The target was the DUF5678 domain-containing protein from Pseudanabaena.

Target sequence: MILNSLNQVRAIAIKTIVGTEKAIVFLGKTFVVDKAYKSLNDAIAGCKRDVDLGMAVLIAPDADQFKVWVSIPNEMI

Starting minibinder: SRVEEKIRMAVFALKLLDKVADKAPEEIKREVKELIEDEMDYLEKYKNEITEETLDFLIQSVEFLIEELKSL

Here is the predicted structure of the unmutated complex.
């Protein structure tokens, strides 16, 4: 999924094994940032395997980059 | 061209998603409608430079969401 901005999604803080991380809630799913890329095409290529495996993925612009957000299972929250 | 054909496929998929979303819970329905607007605006703005790879990603993402909403 490609969003023009994250202004409409709900931001939360979640506690992970590496500490407190920013997450977003969208479409009843929780997403965390995976990687940032300089172009949309690089972001799409970077998440292709995850999407092919059936993961929910968001791509949204952030400043001069495109951030890939990946859904996490509720068991991992 | 294949790009133009895939743009029409993406638009059709978004229109189907819009109809399927009418039965979703209110918050999910609102979020889906906003996503559809964003995707339609993206297709219009970049129609002359969008790649087949980007269109494949959009279509796959919309089809996945349609299947999820149908299972509610």
């Amino acid at each position: 999924m490609i969003l023009n901005s994250l202004n409409q999604v709900r931001a939360i803080a979640i506690k992970t094994i590496v500490g407190t991380e920013k997450a977003i809630v969208f479409l009843g799913k929780t997403f965390v940032v995976d990687k940032a890329y300089k172009s949309l095409n690089d972001a799409i290529a970077g998440c292709k395997r995850d999407v092919d495996l059936g993961m929910a993925v968001l791509i949204a612009p952030d400043a001069d980059q495109f951030k890939v957000w990946v859904s996490i299972p509720n068991e991992m929250i | 061209s294949r790009v133009e054909e895939k743009i029409r496929m993406a638009v059709f998929a978004l229109k189907l998603l819009d109809k399927v979303a009418d039965k979703a819970p209110e918050e999910i329905k609102r979020e889906v409608k906003e996503l559809i607007e964003d995707e339609m605006d993206y297709l219009e703005k970049y129609k002359n430079e969008i790649t087949e790879e980007t269109l494949d990603f959009l279509i796959q993402s919309v089809e996945f969401l349609i299947e999820e909403l149908k299972s509610l």

All structures, and all verdicts on whether a change helped, hurt or preserved binding, were computed rather than measured.

## Trial 1: T51L

With T51L included, the binder was predicted to underperform the starting design. Its Thr51, in a loop, had only grazed the target's Asn41, and the leucine variant could not be placed reliably on the target. So slight a contact did not explain the loss. The starting sequence remained the working design.

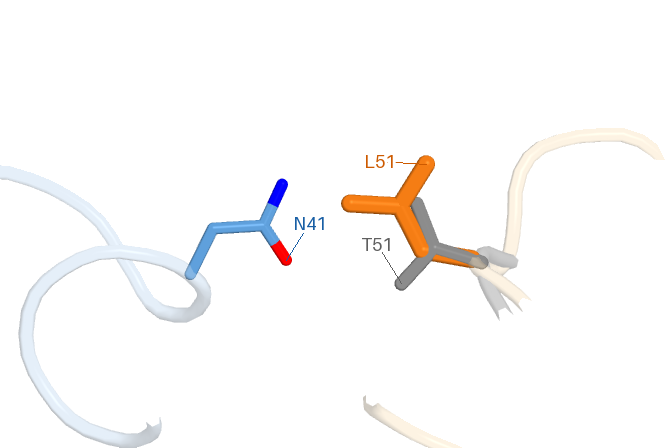
T51L near the target's Asn41, overlaid on the earlier pose, with the old side chain gray, the new one orange and the target blue. Here and below, any dashes link polar atoms that lie close in one sampled model; the description keeps to bonds found in a majority of the models.

## Trial 2: E68Q

Following E68Q, the target was predicted to be bound far worse than by the working design. Glu68, on the binder's third helix, had formed a salt bridge with the target's Lys29. Glutamine kept a similar shape without the charge, and no dependable pose emerged. The missing bridge was one possible cause, though a single substitution could not establish that. The change was dropped.

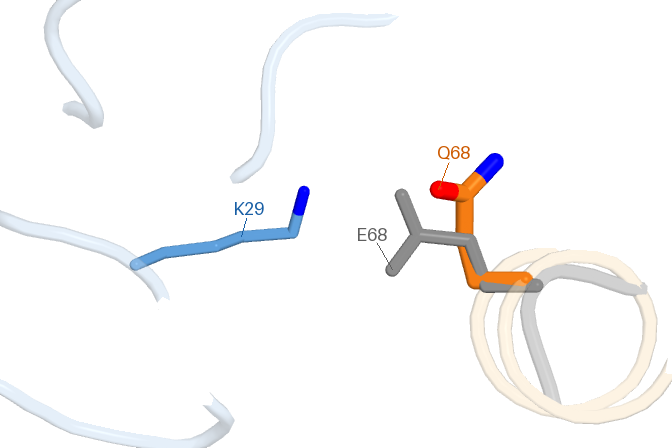
E68Q overlaid on the earlier pose, beside the target's Lys29.

## Trial 3: L35M

The computed binding outcome for L35M, compared with the working design, was a loss. Leu35, on the binder's second helix, had rested against the target's Met1. The variant's placement was uncertain, but branched leucine may have fitted there better than the more flexible methionine. Leucine stayed.

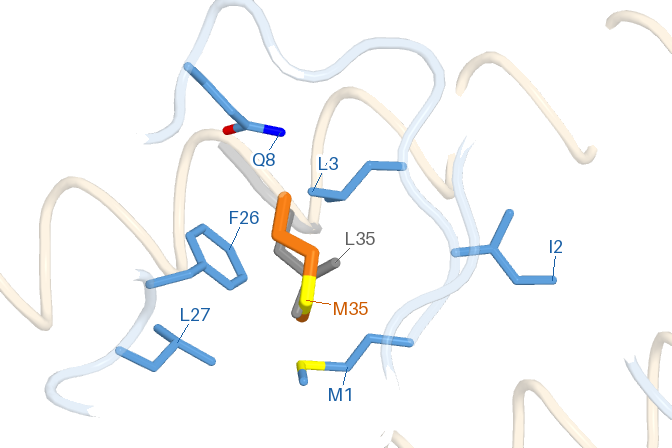
L35M among target residues including Met1, Leu3 and Phe26.

## Trial 4: E31A+E34H+T54M

The binder bearing E31A+E34H+T54M was predicted to stick far worse than the working design. On its second helix, Glu31 had touched the target's Phe26 and Leu27 and hydrogen-bonded to the Leu27 backbone, while Glu34 had met the target's Gln8. On its third, Thr54 had hydrogen-bonded to the target's Asn41 and lain against Ile44. Neither the alanine nor the methionine side chain was suited to replacing those bonds, but no trustworthy pose was found and no single change could be blamed. All three were discarded.

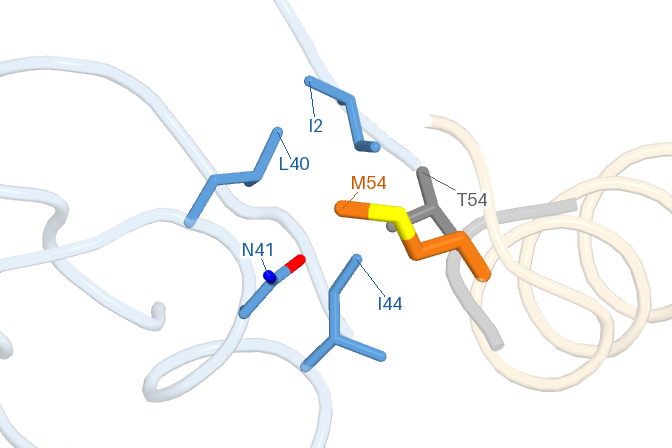
T54M with the target's Ile2, Leu40, Asn41 and Ile44.

## Trial 5: F64I

Once F64I was included, the binder was predicted to outbind the working design by a wide margin. Phe64, on its third helix, had merely brushed the target's Gly54 and Ala56, whereas isoleucine settled against both and against Met55 between them. A compact, branched side chain probably matched this loop better than a flat ring.

Elsewhere, the binder's Ile28, Leu65 and Glu68 gained packing against the target's Leu27, Met1 and Lys29, respectively, while its Thr54 lost the hydrogen bond to the target's Asn41. F64I entered the working design.

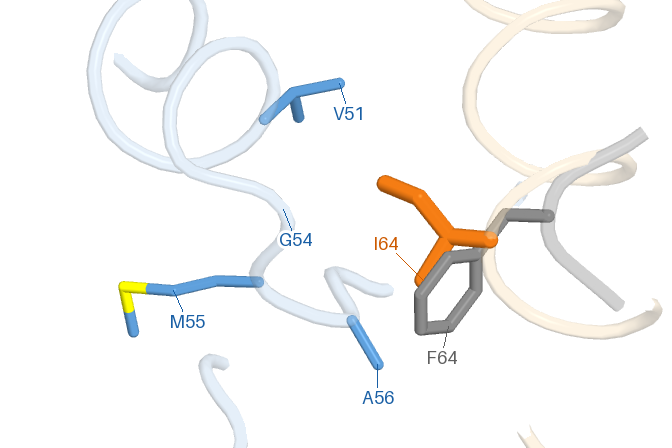
F64I with the target's Val51, Gly54, Met55 and Ala56.

## Trial 6: E39N

After E39N, the target was expected to be bound better than by the working design. On the binder's second helix, Glu39 had touched the target's Ile2 and hydrogen-bonded to its backbone. Asparagine did the same and also reached Met1, suggesting that a shorter, neutral polar group suited this largely nonpolar end of the target.

The binder's Leu17, Leu35 and Tyr42 picked up the target's Met1, Leu3 and Ile2, respectively, while its Phe57 let go of Ile2. E39N was carried forward.

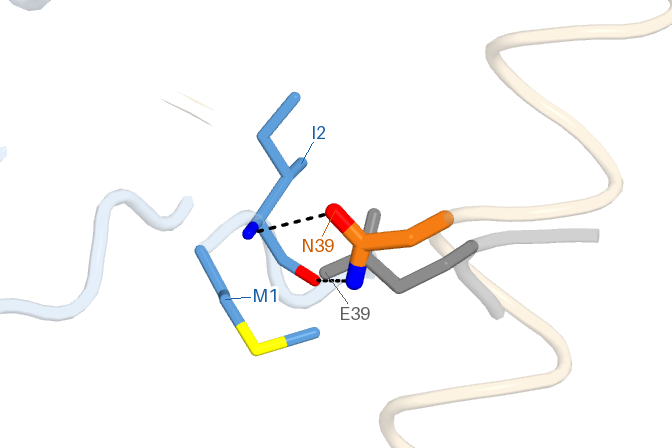
E39N beside the target's Met1 and Ile2.

## Trial 7: N39V

For N39V, the predicted binding outcome against the working design was a large loss. Valine was close to asparagine in size, but its side chain could not hydrogen-bond to the target's Ile2 backbone, and the variant had no reliable pose. The site apparently needed a polar group despite its greasy neighbours. The binder kept Asn39.

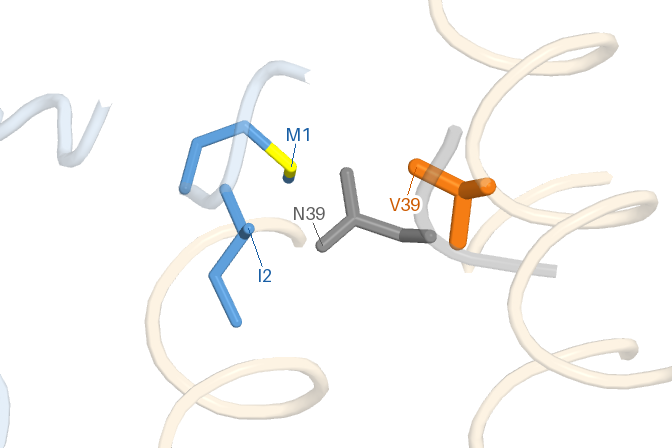
N39V beside the target's Met1 and Ile2.

## Trial 8: V32N+Y42F+V62A

The binder carrying V32N+Y42F+V62A was modelled as sticking better than the working design. On its second helix, Asn32 kept valine's contact with the target's Leu27, and Phe42, lacking tyrosine's hydroxyl, still lay against the target's Ile2 and Leu40. On its third, Ala62 only skimmed the target's Met1, where valine had packed, while Leu14 on its first helix gained contact with that methionine. The packing around Met1 may have improved, but the credit could not be divided among the changes. All three were kept.

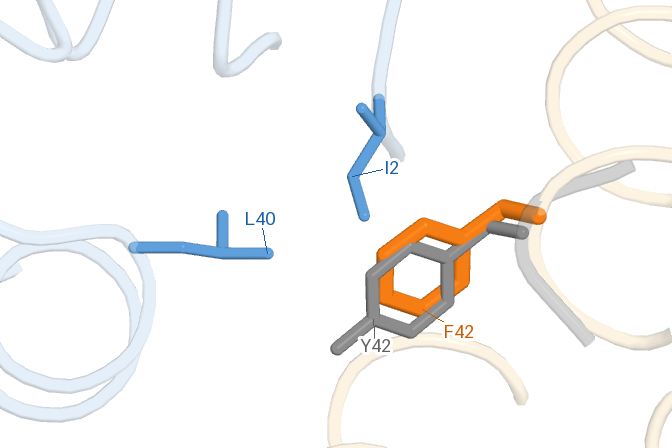
Y42F with the target's Ile2 and Leu40.

## Trial 9: F57Y

With F57Y in place, predicted binding tracked the working design closely. Phe57, on the binder's third helix, had nestled among the target's Met1, Ile44, Cys47, Val51, Val57 and Ile59. Tyrosine retained most of that packing and hydrogen-bonded to the backbones of Met1 and Val57, while the binder's Leu17 lost touch with Met1. The new bonds perhaps only repaid the cost of taking a hydroxyl out of water. Phenylalanine stayed.

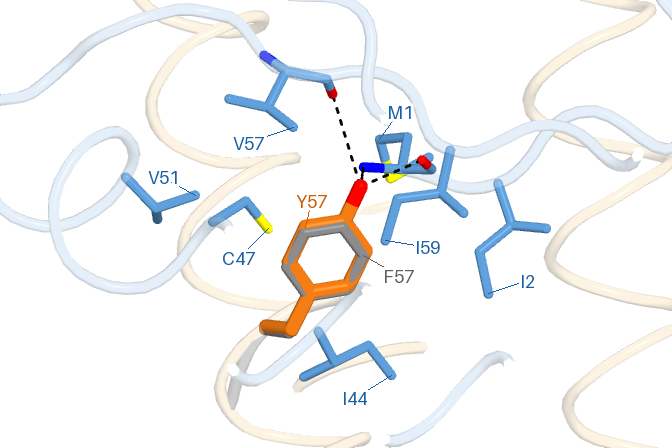
F57Y among target residues including Met1, Ile44, Val51 and Val57.

## Trial 10: N39W+F57M+A62I

Following N39W+F57M+A62I, the target was predicted to be held far more weakly than by the working design. The binder's Trp39 touched the target's Met1 and Ile2 without the backbone hydrogen bond. Its Met57 gained the target's Lys48 but gave up Met1, Val57 and Ile59, and its Ile62 made no lasting contact. The binder's Leu14 and Leu17 also left Met1. Despite some new contacts elsewhere, a looser hold on the target's N-terminus was a plausible cause, and the set was rejected.

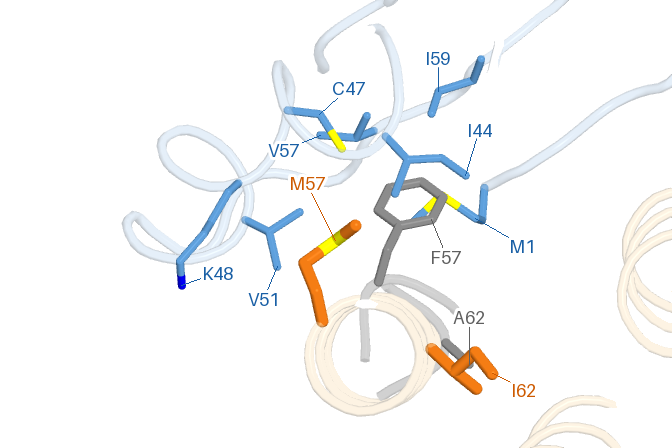
F57M+A62I with target residues including Met1, Ile44, Lys48 and Val51.

## Trial 11: E68K

The computed binding outcome for E68K, relative to the working design, was a wash. Lysine still lay against the target's Lys29, although the salt bridge had given way to neighbouring positive charges. The bridge therefore seemed dispensable here, and charge alone could not explain the large loss with E68Q in the starting design. The binder retained Glu68.

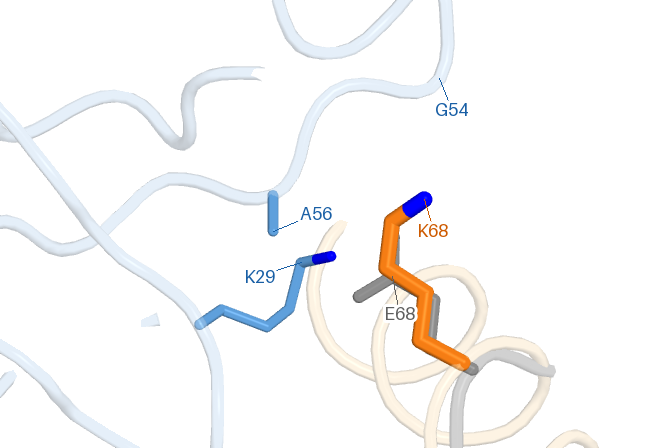
E68K with the target's Lys29, Gly54 and Ala56.

## Trial 12: Q60F

The binder bearing Q60F was expected to stick about as well as the working design. Gln60, on its third helix, had leaned on the target's Val51, which phenylalanine hardly reached. The added nonpolar surface apparently found little to cover, and the change was not adopted.

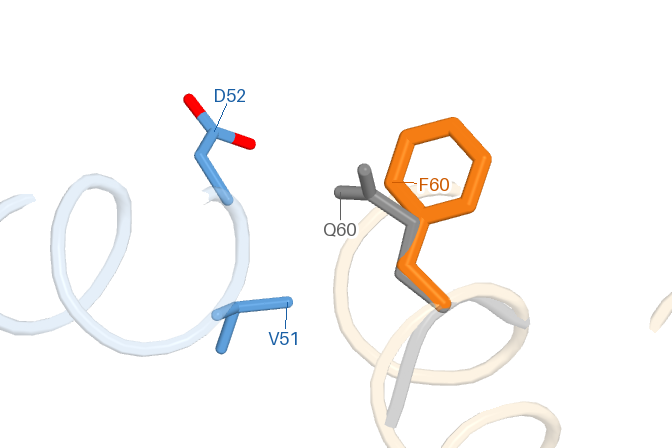
Q60F near the target's Val51 and Asp52.

## Trial 13: E31K+N39I+S61V

With E31K+N39I+S61V included, predicted binding fell far below that of the working design. The binder's Glu31, Asn39 and third-helix Ser61 had hydrogen-bonded to the target's backbone at Leu27, Ile2 and Met1, respectively. None of the replacements held a stable contact, and the binder took a different pose. Together, those bonds may have helped set its orientation. The changes were discarded.

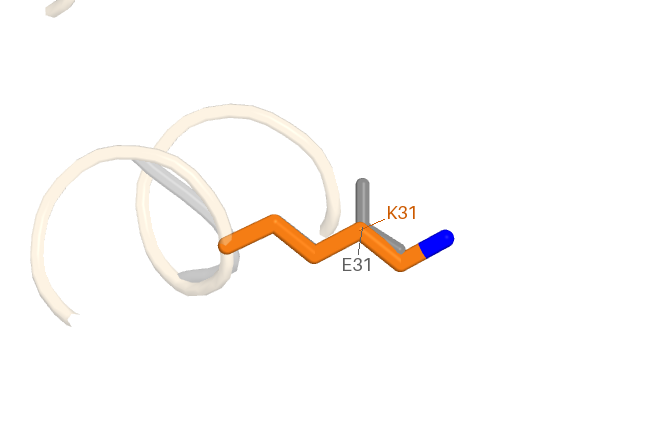
E31K with the old binder overlaid on the new pose and no target residue near enough to draw.

## Trial 14: L58Y

After L58Y, the target was modelled as bound far worse than by the working design. Leu58, on the binder's third helix, had packed against the target's Ile2. Tyrosine reached Met1 as well, but the binder's Leu17 lost its packing with that methionine, and its Asn39 and Phe42 lost theirs with Ile2. The larger ring probably crowded its neighbours, so that a local gain cost more nearby. Leucine stayed.

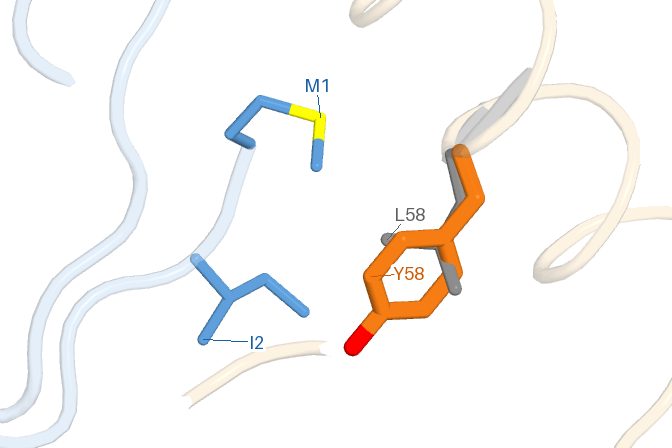
L58Y beside the target's Met1 and Ile2.

## Trial 15: Q60Y

For Q60Y, the predicted binding outcome against the working design was a draw. Tyrosine made only glancing contact with the target's Val51, where glutamine had packed, while the binder's Ala62 gained packing with the target's Met1. As with phenylalanine, a ring here seemed tolerated but unrewarded. The binder kept Gln60.

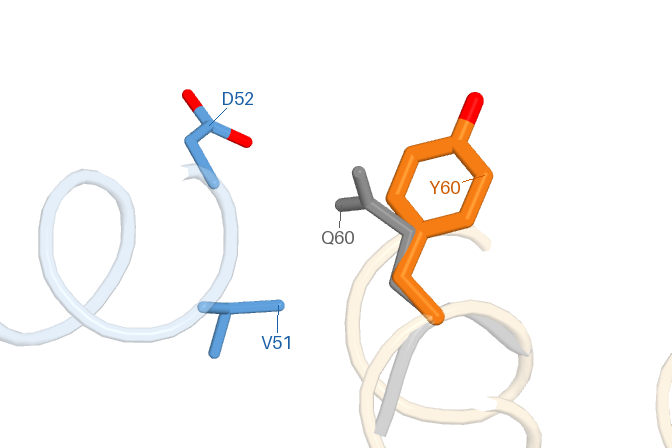
Q60Y near the target's Val51 and Asp52.

## Trial 16: L17A+N32V+N39Q

The binder carrying L17A+N32V+N39Q was predicted to stick far worse than the working design. On its first helix, Ala17 lost leucine's contact with the target's Met1, and on its second, Val32 scarcely met the target's Leu27. Its Gln39 preserved asparagine's contacts, including the backbone bond, but neighbouring Asp38 lost its hydrogen bonds to the target's Asn4. Keeping the bond to Ile2 was thus not enough, although no single change could be held responsible. None was kept.

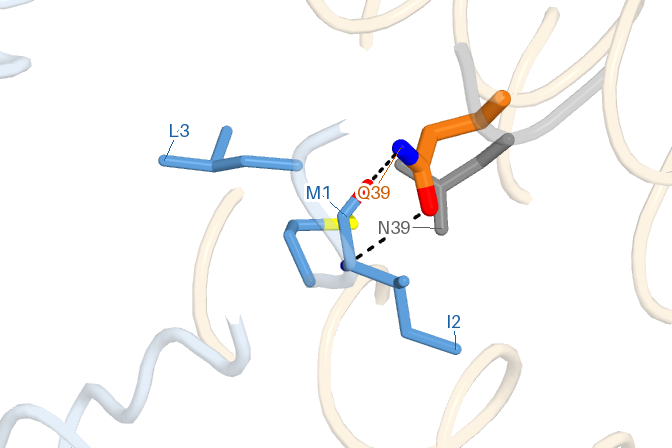
N39Q with the target's Met1, Ile2 and Leu3.

## The final design

The best design carried V32N+E39N+Y42F+V62A+F64I. It was predicted to bind far better than the start, with a confidently modelled interface.

Final sequence: SRVEEKIRMAVFALKLLDKVADKAPEEIKRENKELIEDNMDFLEKYKNEITEETLDFLIQSAEILIEELKSL

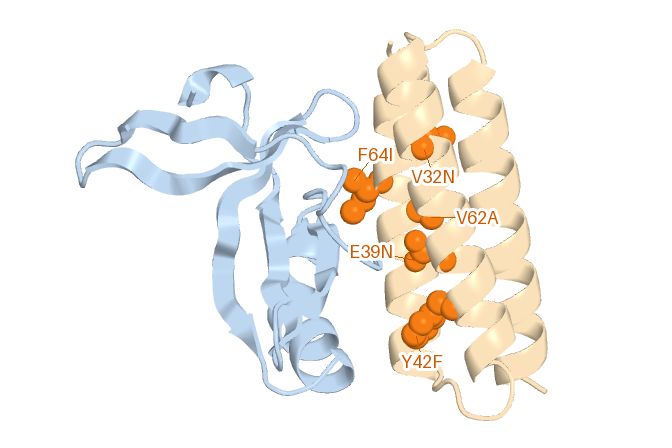
The final complex, with the target pale blue, the binder pale orange and the side chains that differ from the start as orange spheres.

The predictions favored a binder that enclosed the target's Met1 and Ile2 in nonpolar side chains: leucines at binder positions 14, 17, 35, 58 and 65, phenylalanine at 42, and phenylalanine or tyrosine at 57. They also favored a compact, branched isoleucine at 64, against the target's loop from Gly54 to Ala56. Polar side chains bonded to the target's backbone completed the interface. Asn39 was the best supported of these, while the binder's Glu31, Asp38 and Ser61 were never changed alone.

The predictions argued against a nonpolar side chain at binder position 39, a bulky ring at 58, methionine at 35 and leucine at 51. Rings at 60 offered no advantage. At 68, glutamate was the safest choice, since lysine was tolerated in one background but glutamine was strongly disfavored in another.